# Nanobody design against a Haliscomenobacter GntR family transcriptional regulator

Target sequence (possibly a single domain of the regulator): MNWNDHKAIYLQIVDRIIDEVLMEQVKAGDRALSVRELAAQVQVNPNTVVRSYGLLEREGILYNQRGLGFYIAENALEKARSLKRKTFIEETLPEVFKTMNLLQISLQDLHSFHLQFQNINS

Starting nanobody, numbered sequentially along the chain: QVQLQESGGGLVQPGGSLTLSCAASGYISYIDAMGWFRQAPGKENEGVAAIETFNGRTTYADSVKGRFTISRDNAKDTVYLRMNSLKPEDTAIYYCASKRRSLVTGPATIYWGQGTQVTVSS

Predicted starting complex, target first:
Amino acid sequence: MNWNDHKAIYLQIVDRIIDEVLMEQVKAGDRALSVRELAAQVQVNPNTVVRSYGLLEREGILYNQRGLGFYIAENALEKARSLKRKTFIEETLPEVFKTMNLLQISLQDLHSFHLQFQNINS
Amino acid sequence: QVQLQESGGGLVQPGGSLTLSCAASGYISYIDAMGWFRQAPGKENEGVAAIETFNGRTTYADSVKGRFTISRDNAKDTVYLRMNSLKPEDTAIYYCASKRRSLVTGPATIYWGQGTQVTVSS
């Protein structure tokens, strides 16, 4: 996993787990790795994973089942979509539009690029 | 979901050098490790070198330590295998492989390239 120097590691763990839910690589009811197991896999302090799991629980992505560990929450996909949609519309798109203006890329150009992207990545 | 394209194979004299490259494309988000395996005629597939994307940790087969170097270009999602001091026993088809595991549940999927021939002969 590539760490971005401009973002806290625990947030990058959160982002990856949310993306796995969005990609439907995991589903509601799946058991998540323990704090120790994940910390070992990504080579971080367990407290970093504790922070990540705490945030994911507060956002409704994970829930803790006493004595059994953490699980993907029933509404995790819906919650993940809401979080990512908001960030995309409010932060990502404005930066794309600013760059398009600088490079003189039109909406029609963008449409063509989007079709090409679908053909390459489908 | 992941396509791997190897290049850089060929014929080289003993003691010579080659650099193999492997470009990943398709659904390449969150590849955890990339590496190289080889299969010589009449022999089993053997791991050669691997690099973890999260921490950059490298591993090597004993037979290639000190002669081969694996590296990764994060900007292009490409890994390289620099092979120095090549010996006739290094002759093999070299396969690129990538591994993606779930940070939630842990299972890994391995994707393979088509292979590139390396021949070390006078």

All structures and binding effects here are model predictions, and experiments might show something different.

## The outer loops and the CDR3 tip

The first candidate was G26N/F54I. Binder Gly26 in CDR1 grazed target Asn121, and Phe54 in CDR2 rested on target Trp3. Predicted binding was about level with the starting design, which remained the current lead. Asn26 found no stable partner, Ile54 lay against target Met1 instead, and binder Ser102 gained a backbone hydrogen bond to target Gln41. Both substituted sites may tolerate some variation.

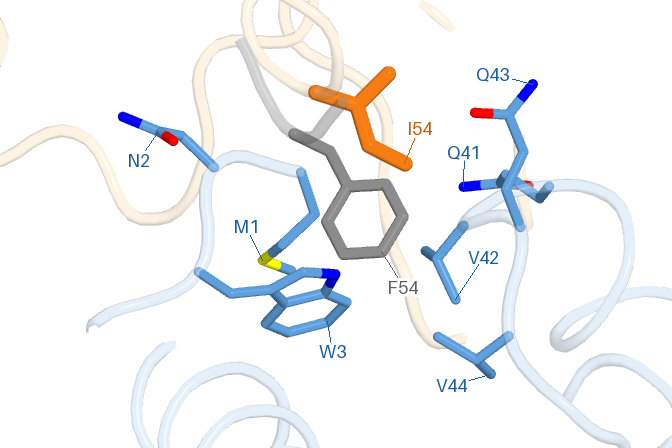
F54I near target Met1, Asn2 and Trp3, with the old side chain gray, the new one orange and target residues blue. Throughout, dashed lines are the polar contacts of just the one model drawn; the discussion ignores those that don't recur across predictions.

G26E/L103N/T105S changed Gly26 and two CDR3 residues. Leu103 packed against target Arg16, Leu38 and Val42 and made a backbone hydrogen bond to Glu20, while Thr105 skimmed target Val26, Asp30, Arg31 and Leu33. According to the model, the trio likely diminished binding, and it was dropped. No reliable pose emerged. A polar amide in the leucine's greasy site was a plausible cause, though not an isolated one.

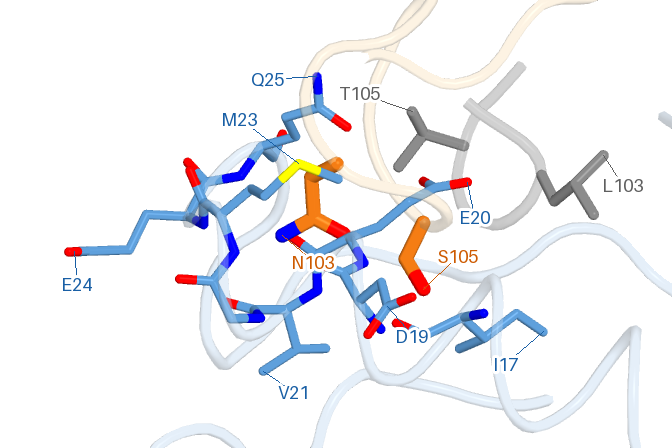
L103N/T105S overlaid on the earlier design's pose, near target Ile17, Glu20 and Met23.

L103D changed that leucine alone. The predicted outcome was a loss of affinity, so Leu103 stayed. The model could not place this candidate with confidence. Aspartate probably paid for burying a charge among hydrophobic side chains and close to target Glu20.

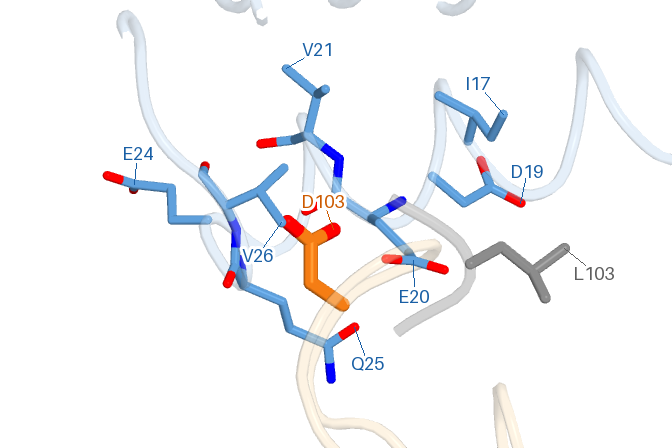
L103D overlaid on the earlier design's pose, near target Ile17, Glu20 and Val21.

R100M/R101Q replaced two CDR3 arginines. Arg100 only brushed target Gln25, and Arg101 had a backbone hydrogen bond with target Arg16. Predicted binding improved, and this candidate became the current lead. Met100 packed on target Met23, and Gln101 kept the bond to Arg16. Binder Leu103 and Val104 gained contacts with target Met1 and Glu20 respectively, while binder Asp32 lost its salt bridge to Arg16. The added hydrophobic contact or the reduced positive charge near Arg16 could have helped.

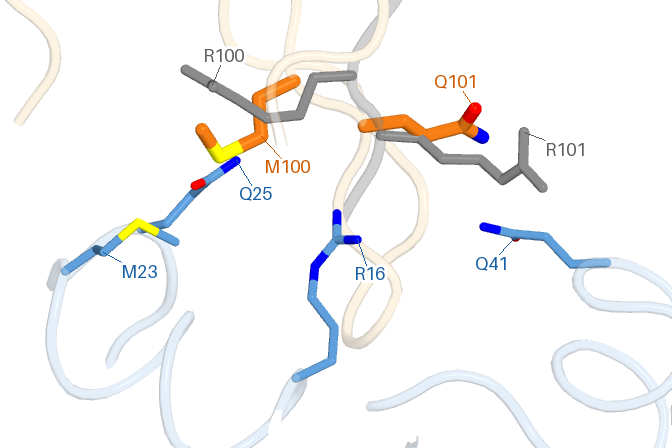
R100M/R101Q with target Arg16, Met23, Gln25 and Gln41.

L103I altered the leucine that now touched target Met1, Arg16, Leu38 and Val42. By the model's account it likely enhanced binding greatly, and it was carried forward. Ile103 kept those contacts and the backbone bond to Glu20, and also reached target Ile17. Binder Thr105 settled onto target Val26, while Val104 left Glu20. The two isomers differ in where they branch, so the gain probably came from a better fit of shape.

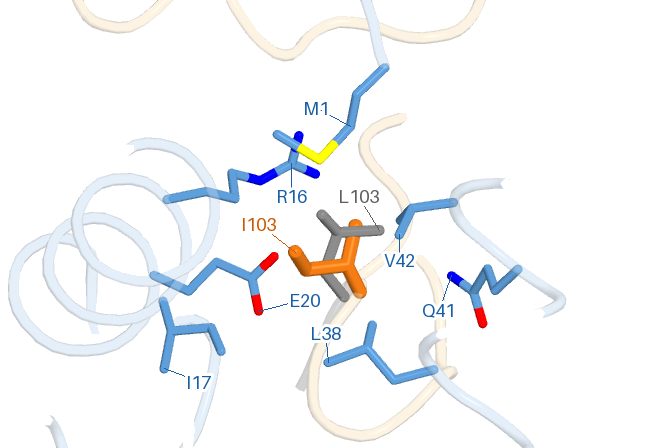
L103I among target Met1, Arg16, Ile17, Leu38 and Val42.

## CDR1 and CDR3 around target Asp19 to Met23

In Y30R/F54W, the outgoing Tyr30 lay across target Arg16, Asp19 and Met23 and hydrogen-bonded to Asp19, while Phe54 by now touched target Asn2. The prediction was a large loss of affinity, and the pair was not kept. Arg30 formed a salt bridge with target Glu20 and a hydrogen bond to Gln25, but gave up Asp19 and sat near the like charge of Arg16. Trp54 packed on target Met1 and Trp3. Binder Asp32 regained its salt bridge, while Met100 lost its hold on target Met23 and Gln25. Repulsion and lost packing may have outweighed the new bonds.

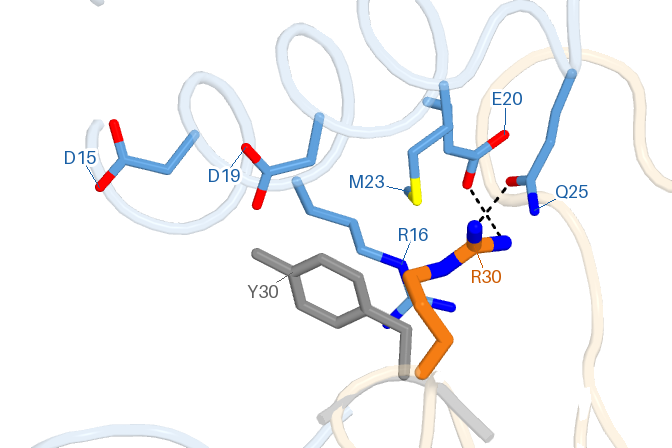
Y30R with target Arg16, Asp19, Glu20, Met23 and Gln25.

Y30V/V104A/T105Y changed the same tyrosine, the Thr105 resting on target Val26, and Val104. That valine packed on target Ile17, Val26, Ala32 and Ile72 and paired backbone to backbone with Leu33. Predicted binding was much weaker than for the current lead, which stood. There was no dependable pose to inspect. Shrinking two well-packed side chains may have been costly, but the bulkier Tyr105 could also have contributed.

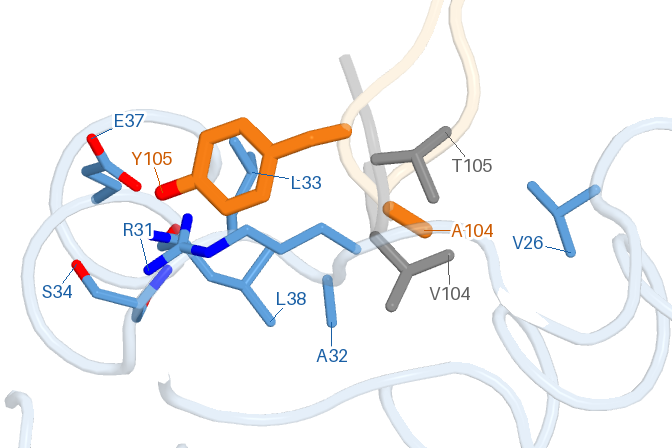
V104A/T105Y overlaid on the earlier design's pose, near target Val26, Arg31, Ala32 and Leu33.

S102D replaced a serine that hydrogen-bonded to target Glu20 and, through a backbone bond, to Gln41. The model indicated that it likely diminished binding sharply, and the serine was retained. The complex had no well-defined arrangement. A serine hydroxyl can donate a hydrogen bond to glutamate, whereas aspartate would be expected to repel it.

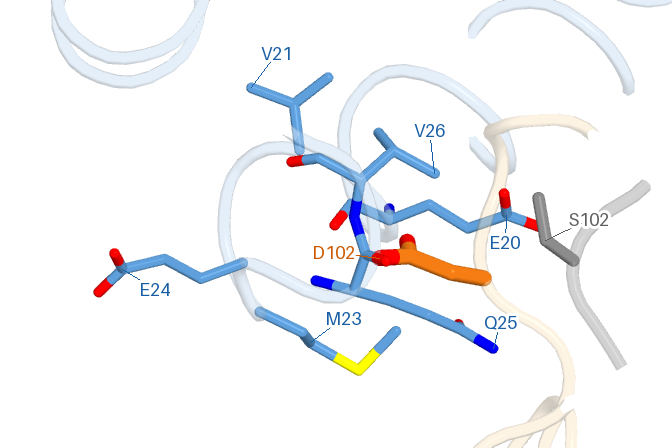
S102D overlaid on the earlier design's pose, near target Glu20, Glu24 and Gln25.

Y27R/Y30D exchanged two CDR1 tyrosines, Tyr27 on target Met23 and Tyr30 on target Arg16, Asp19 and Met23. The predicted outcome was a steep loss of affinity, and both tyrosines stayed. No trustworthy pose was found. Two rings left Met23 at once, and Asp30 would have faced the like charge of Asp19.

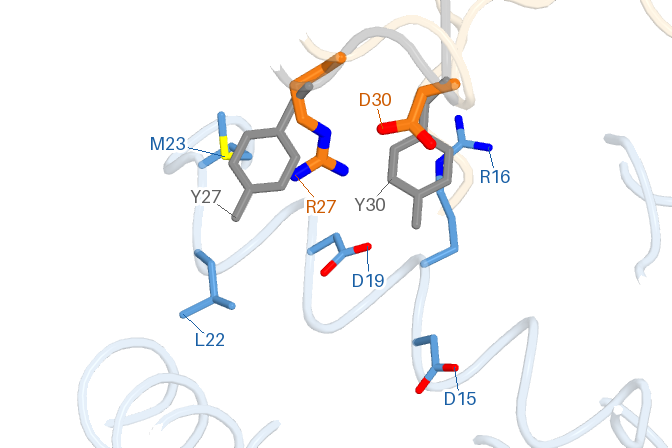
Y27R/Y30D with target Arg16, Asp19 and Met23.

Y27V changed only the first of those rings on target Met23. Predicted binding weakened relative to the current lead, so it was set aside. Val27 still touched Met23, but binder Met100 lost its backbone bond to target Gln25, and Val104 traded target Ala32 for Glu20. A small aliphatic group probably covered the methionine less well than a broad ring.

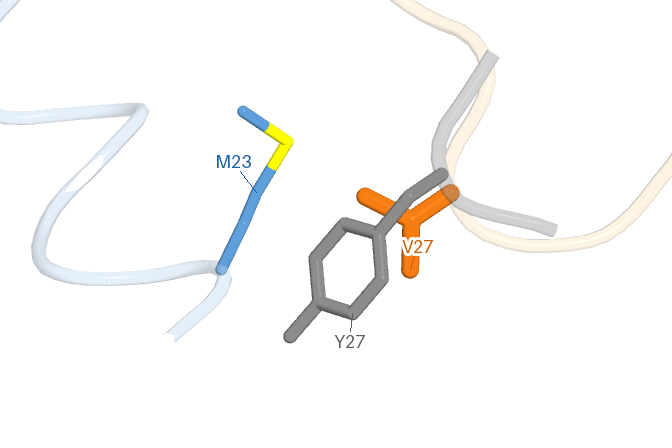
Y27V at target Met23, with the old binder overlaid on the new pose.

Y27W/S102Q/I103A altered the ring on target Met23, the serine bonded to target Glu20 and the isoleucine reaching target Ile17, Leu38 and Val42. According to the model, it likely diminished binding severely, and it went no further. Without a confident placement, no single substitution could be blamed, though alanine would have left much of the isoleucine's space empty.

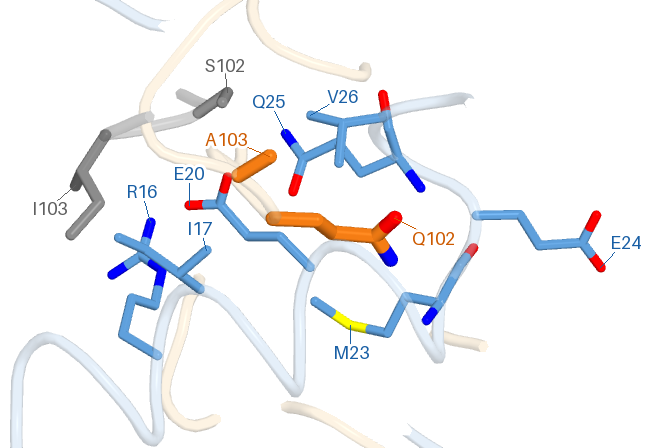
S102Q/I103A overlaid on the earlier design's pose, near target Arg16, Ile17 and Glu20.

## The hydrophobic patch and its neighbors

Next came I28T/V104L/P107K. Binder Ile28 had no stable contact, Val104 sat among target Ile17, Val26, Ala32 and Ile72, and Pro107 grazed target Gln25. The prediction was a gain of affinity, making this the current lead. Leu104 left Val26 but reached target Tyr53 and Leu62, kept the pairing with Leu33 and added a backbone bond to Glu20. Binder Gln1 bonded to the backbone of target Met23, and Ser102 packed on Gln25. Thr28 and Lys107 touched as little as their predecessors, so deeper filling by leucine was the likeliest explanation, although it was not tested alone.

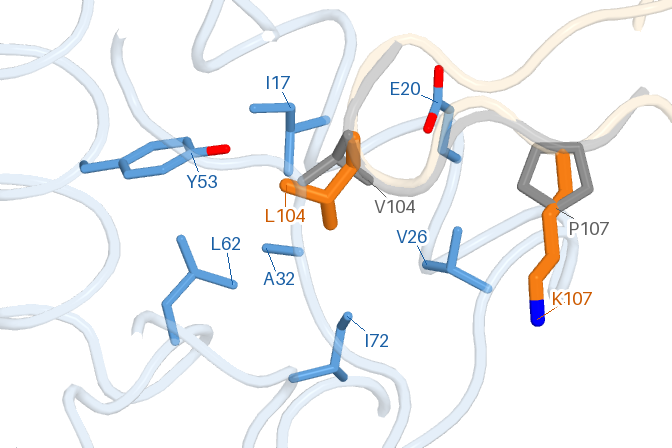
V104L/P107K with target Ile17, Ala32, Tyr53, Leu62 and Ile72.

Y27H/T105F replaced the tyrosine on target Met23 and the threonine on target Val26. Predicted binding was weaker, and the current lead was unchanged. His27 stayed on Met23, and Phe105 spread over target Val26, Asp30, Arg31 and Ile72. Binder Met100, however, lost its contacts with target Met23 and Gln25. The larger residue may have shifted CDR3, or the more polar histidine may have suited Met23 less.

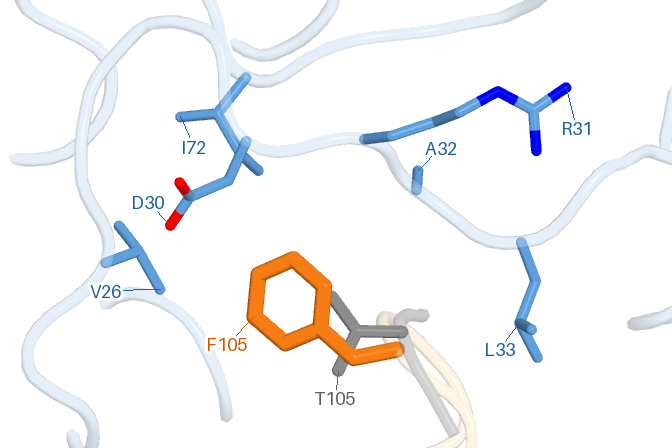
T105F with target Val26, Asp30, Arg31 and Ile72.

Y27F removed just the hydroxyl from the ring on target Met23. By the model's account it likely had little effect on binding, and Tyr27 was kept. Phe27 packed on target Met23 and Asp19, while binder Gln1 let go of Met23. Taken with Y27V, this suggested that the ring mattered more than its hydroxyl.

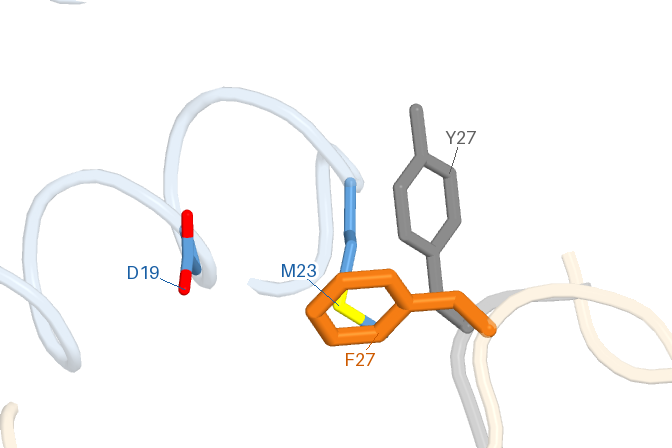
Y27F with target Asp19 and Met23.

I103R replaced the isoleucine, which in the current lead packed on target Met1, Arg16, Ile17 and Val42. The predicted outcome was a loss of affinity, and it was discarded. Arg103 kept the backbone bond to Glu20 but lost Ile17 and Val42 and brought its charge close to Arg16. With L103D, this suggested that the site disfavored charge of either sign.

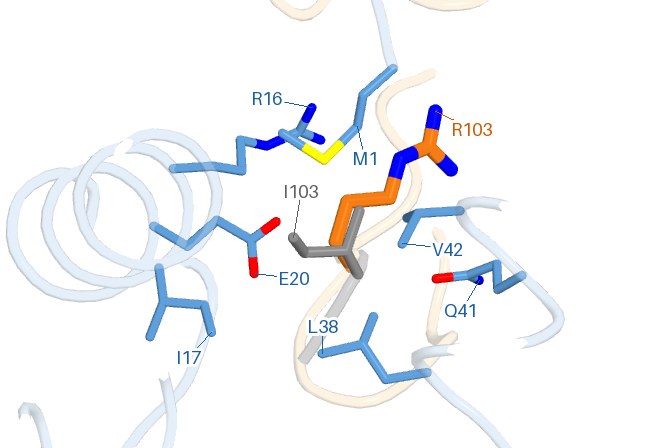
I103R with target Arg16, Ile17, Glu20 and Val42.

I103F/L104F changed that isoleucine along with the leucine reaching target Ile17, Tyr53 and Leu62. Predicted binding fell far below that of the current lead, which was retained. Phe103 picked up target Trp3, Ile13 and Leu38, and Phe104 picked up target Val26, Asp30 and Arg31. Neither touched Ile17, and Phe104 also lost Tyr53. Binder Met100, Ser102 and Thr105 each shed a contact. The rings together were probably too bulky to seat deeply.

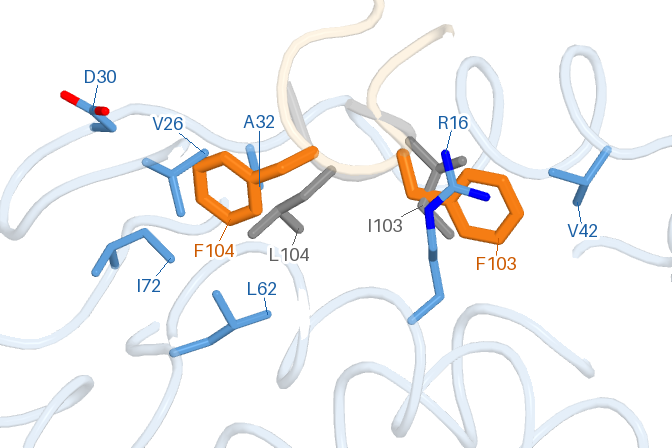
I103F/L104F with target Arg16, Val26, Ala32, Val42 and Ile72.

L104N/G106R changed the same leucine and a glycine that skimmed target Leu33 and Gln41. The model indicated that it likely diminished binding greatly, and it was not adopted. No convincing pose resulted. Asparagine would have put a polar group in a hydrophobic pocket, and arginine may have crowded the glycine's position.

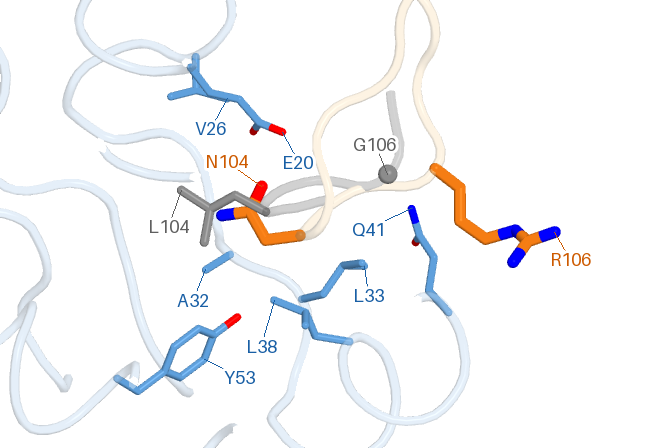
L104N/G106R overlaid on the earlier design's pose, near target Ala32, Leu33, Gln41 and Tyr53.

## The whole interface

The best design carried I28T/R100M/R101Q/L103I/V104L/P107K. It was predicted to bind far better than the starting nanobody, with moderate confidence in the modelled interface.

Final sequence: QVQLQESGGGLVQPGGSLTLSCAASGYTSYIDAMGWFRQAPGKENEGVAAIETFNGRTTYADSVKGRFTISRDNAKDTVYLRMNSLKPEDTAIYYCASKMQSILTGKATIYWGQGTQVTVSS

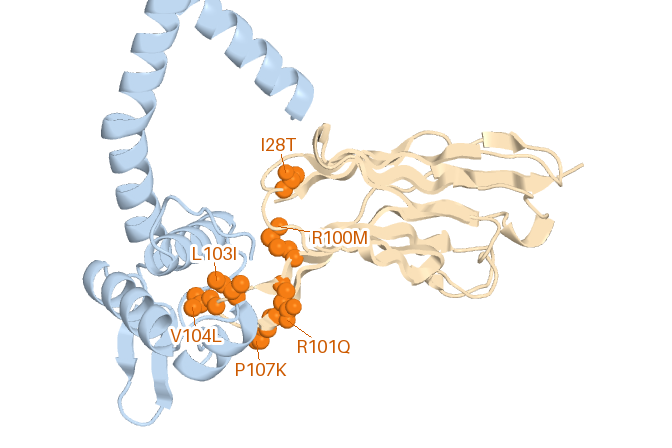
The final complex, with the target pale blue, the binder pale orange and side chains that differ from the start as orange spheres.

The predictions favored medium-sized aliphatic side chains at the CDR3 tip: isoleucine at binder position 103 against target Ile17 and Val42, and leucine at 104 reaching target Tyr53, Leu62 and Ile72. Backbone hydrogen bonds to target Glu20 and Leu33 accompanied this packing. Beside the tip, they favored serine at 102 as a partner for Glu20, and methionine and glutamine over the arginine pair at 100 and 101. In CDR1, they favored tyrosine or phenylalanine at 27 on target Met23, and tyrosine at 30 bonded to target Asp19, although position 30 was only ever changed in combination.

The clearest things to avoid were charge at 103, aspartate at 102 and a small side chain at 27. Candidates with asparagine, alanine or phenylalanine at 103 or 104, or a ring at 105, also had weaker predicted binding, though each carried other substitutions. New contacts at the edge did not appear to make up for losing the central packing.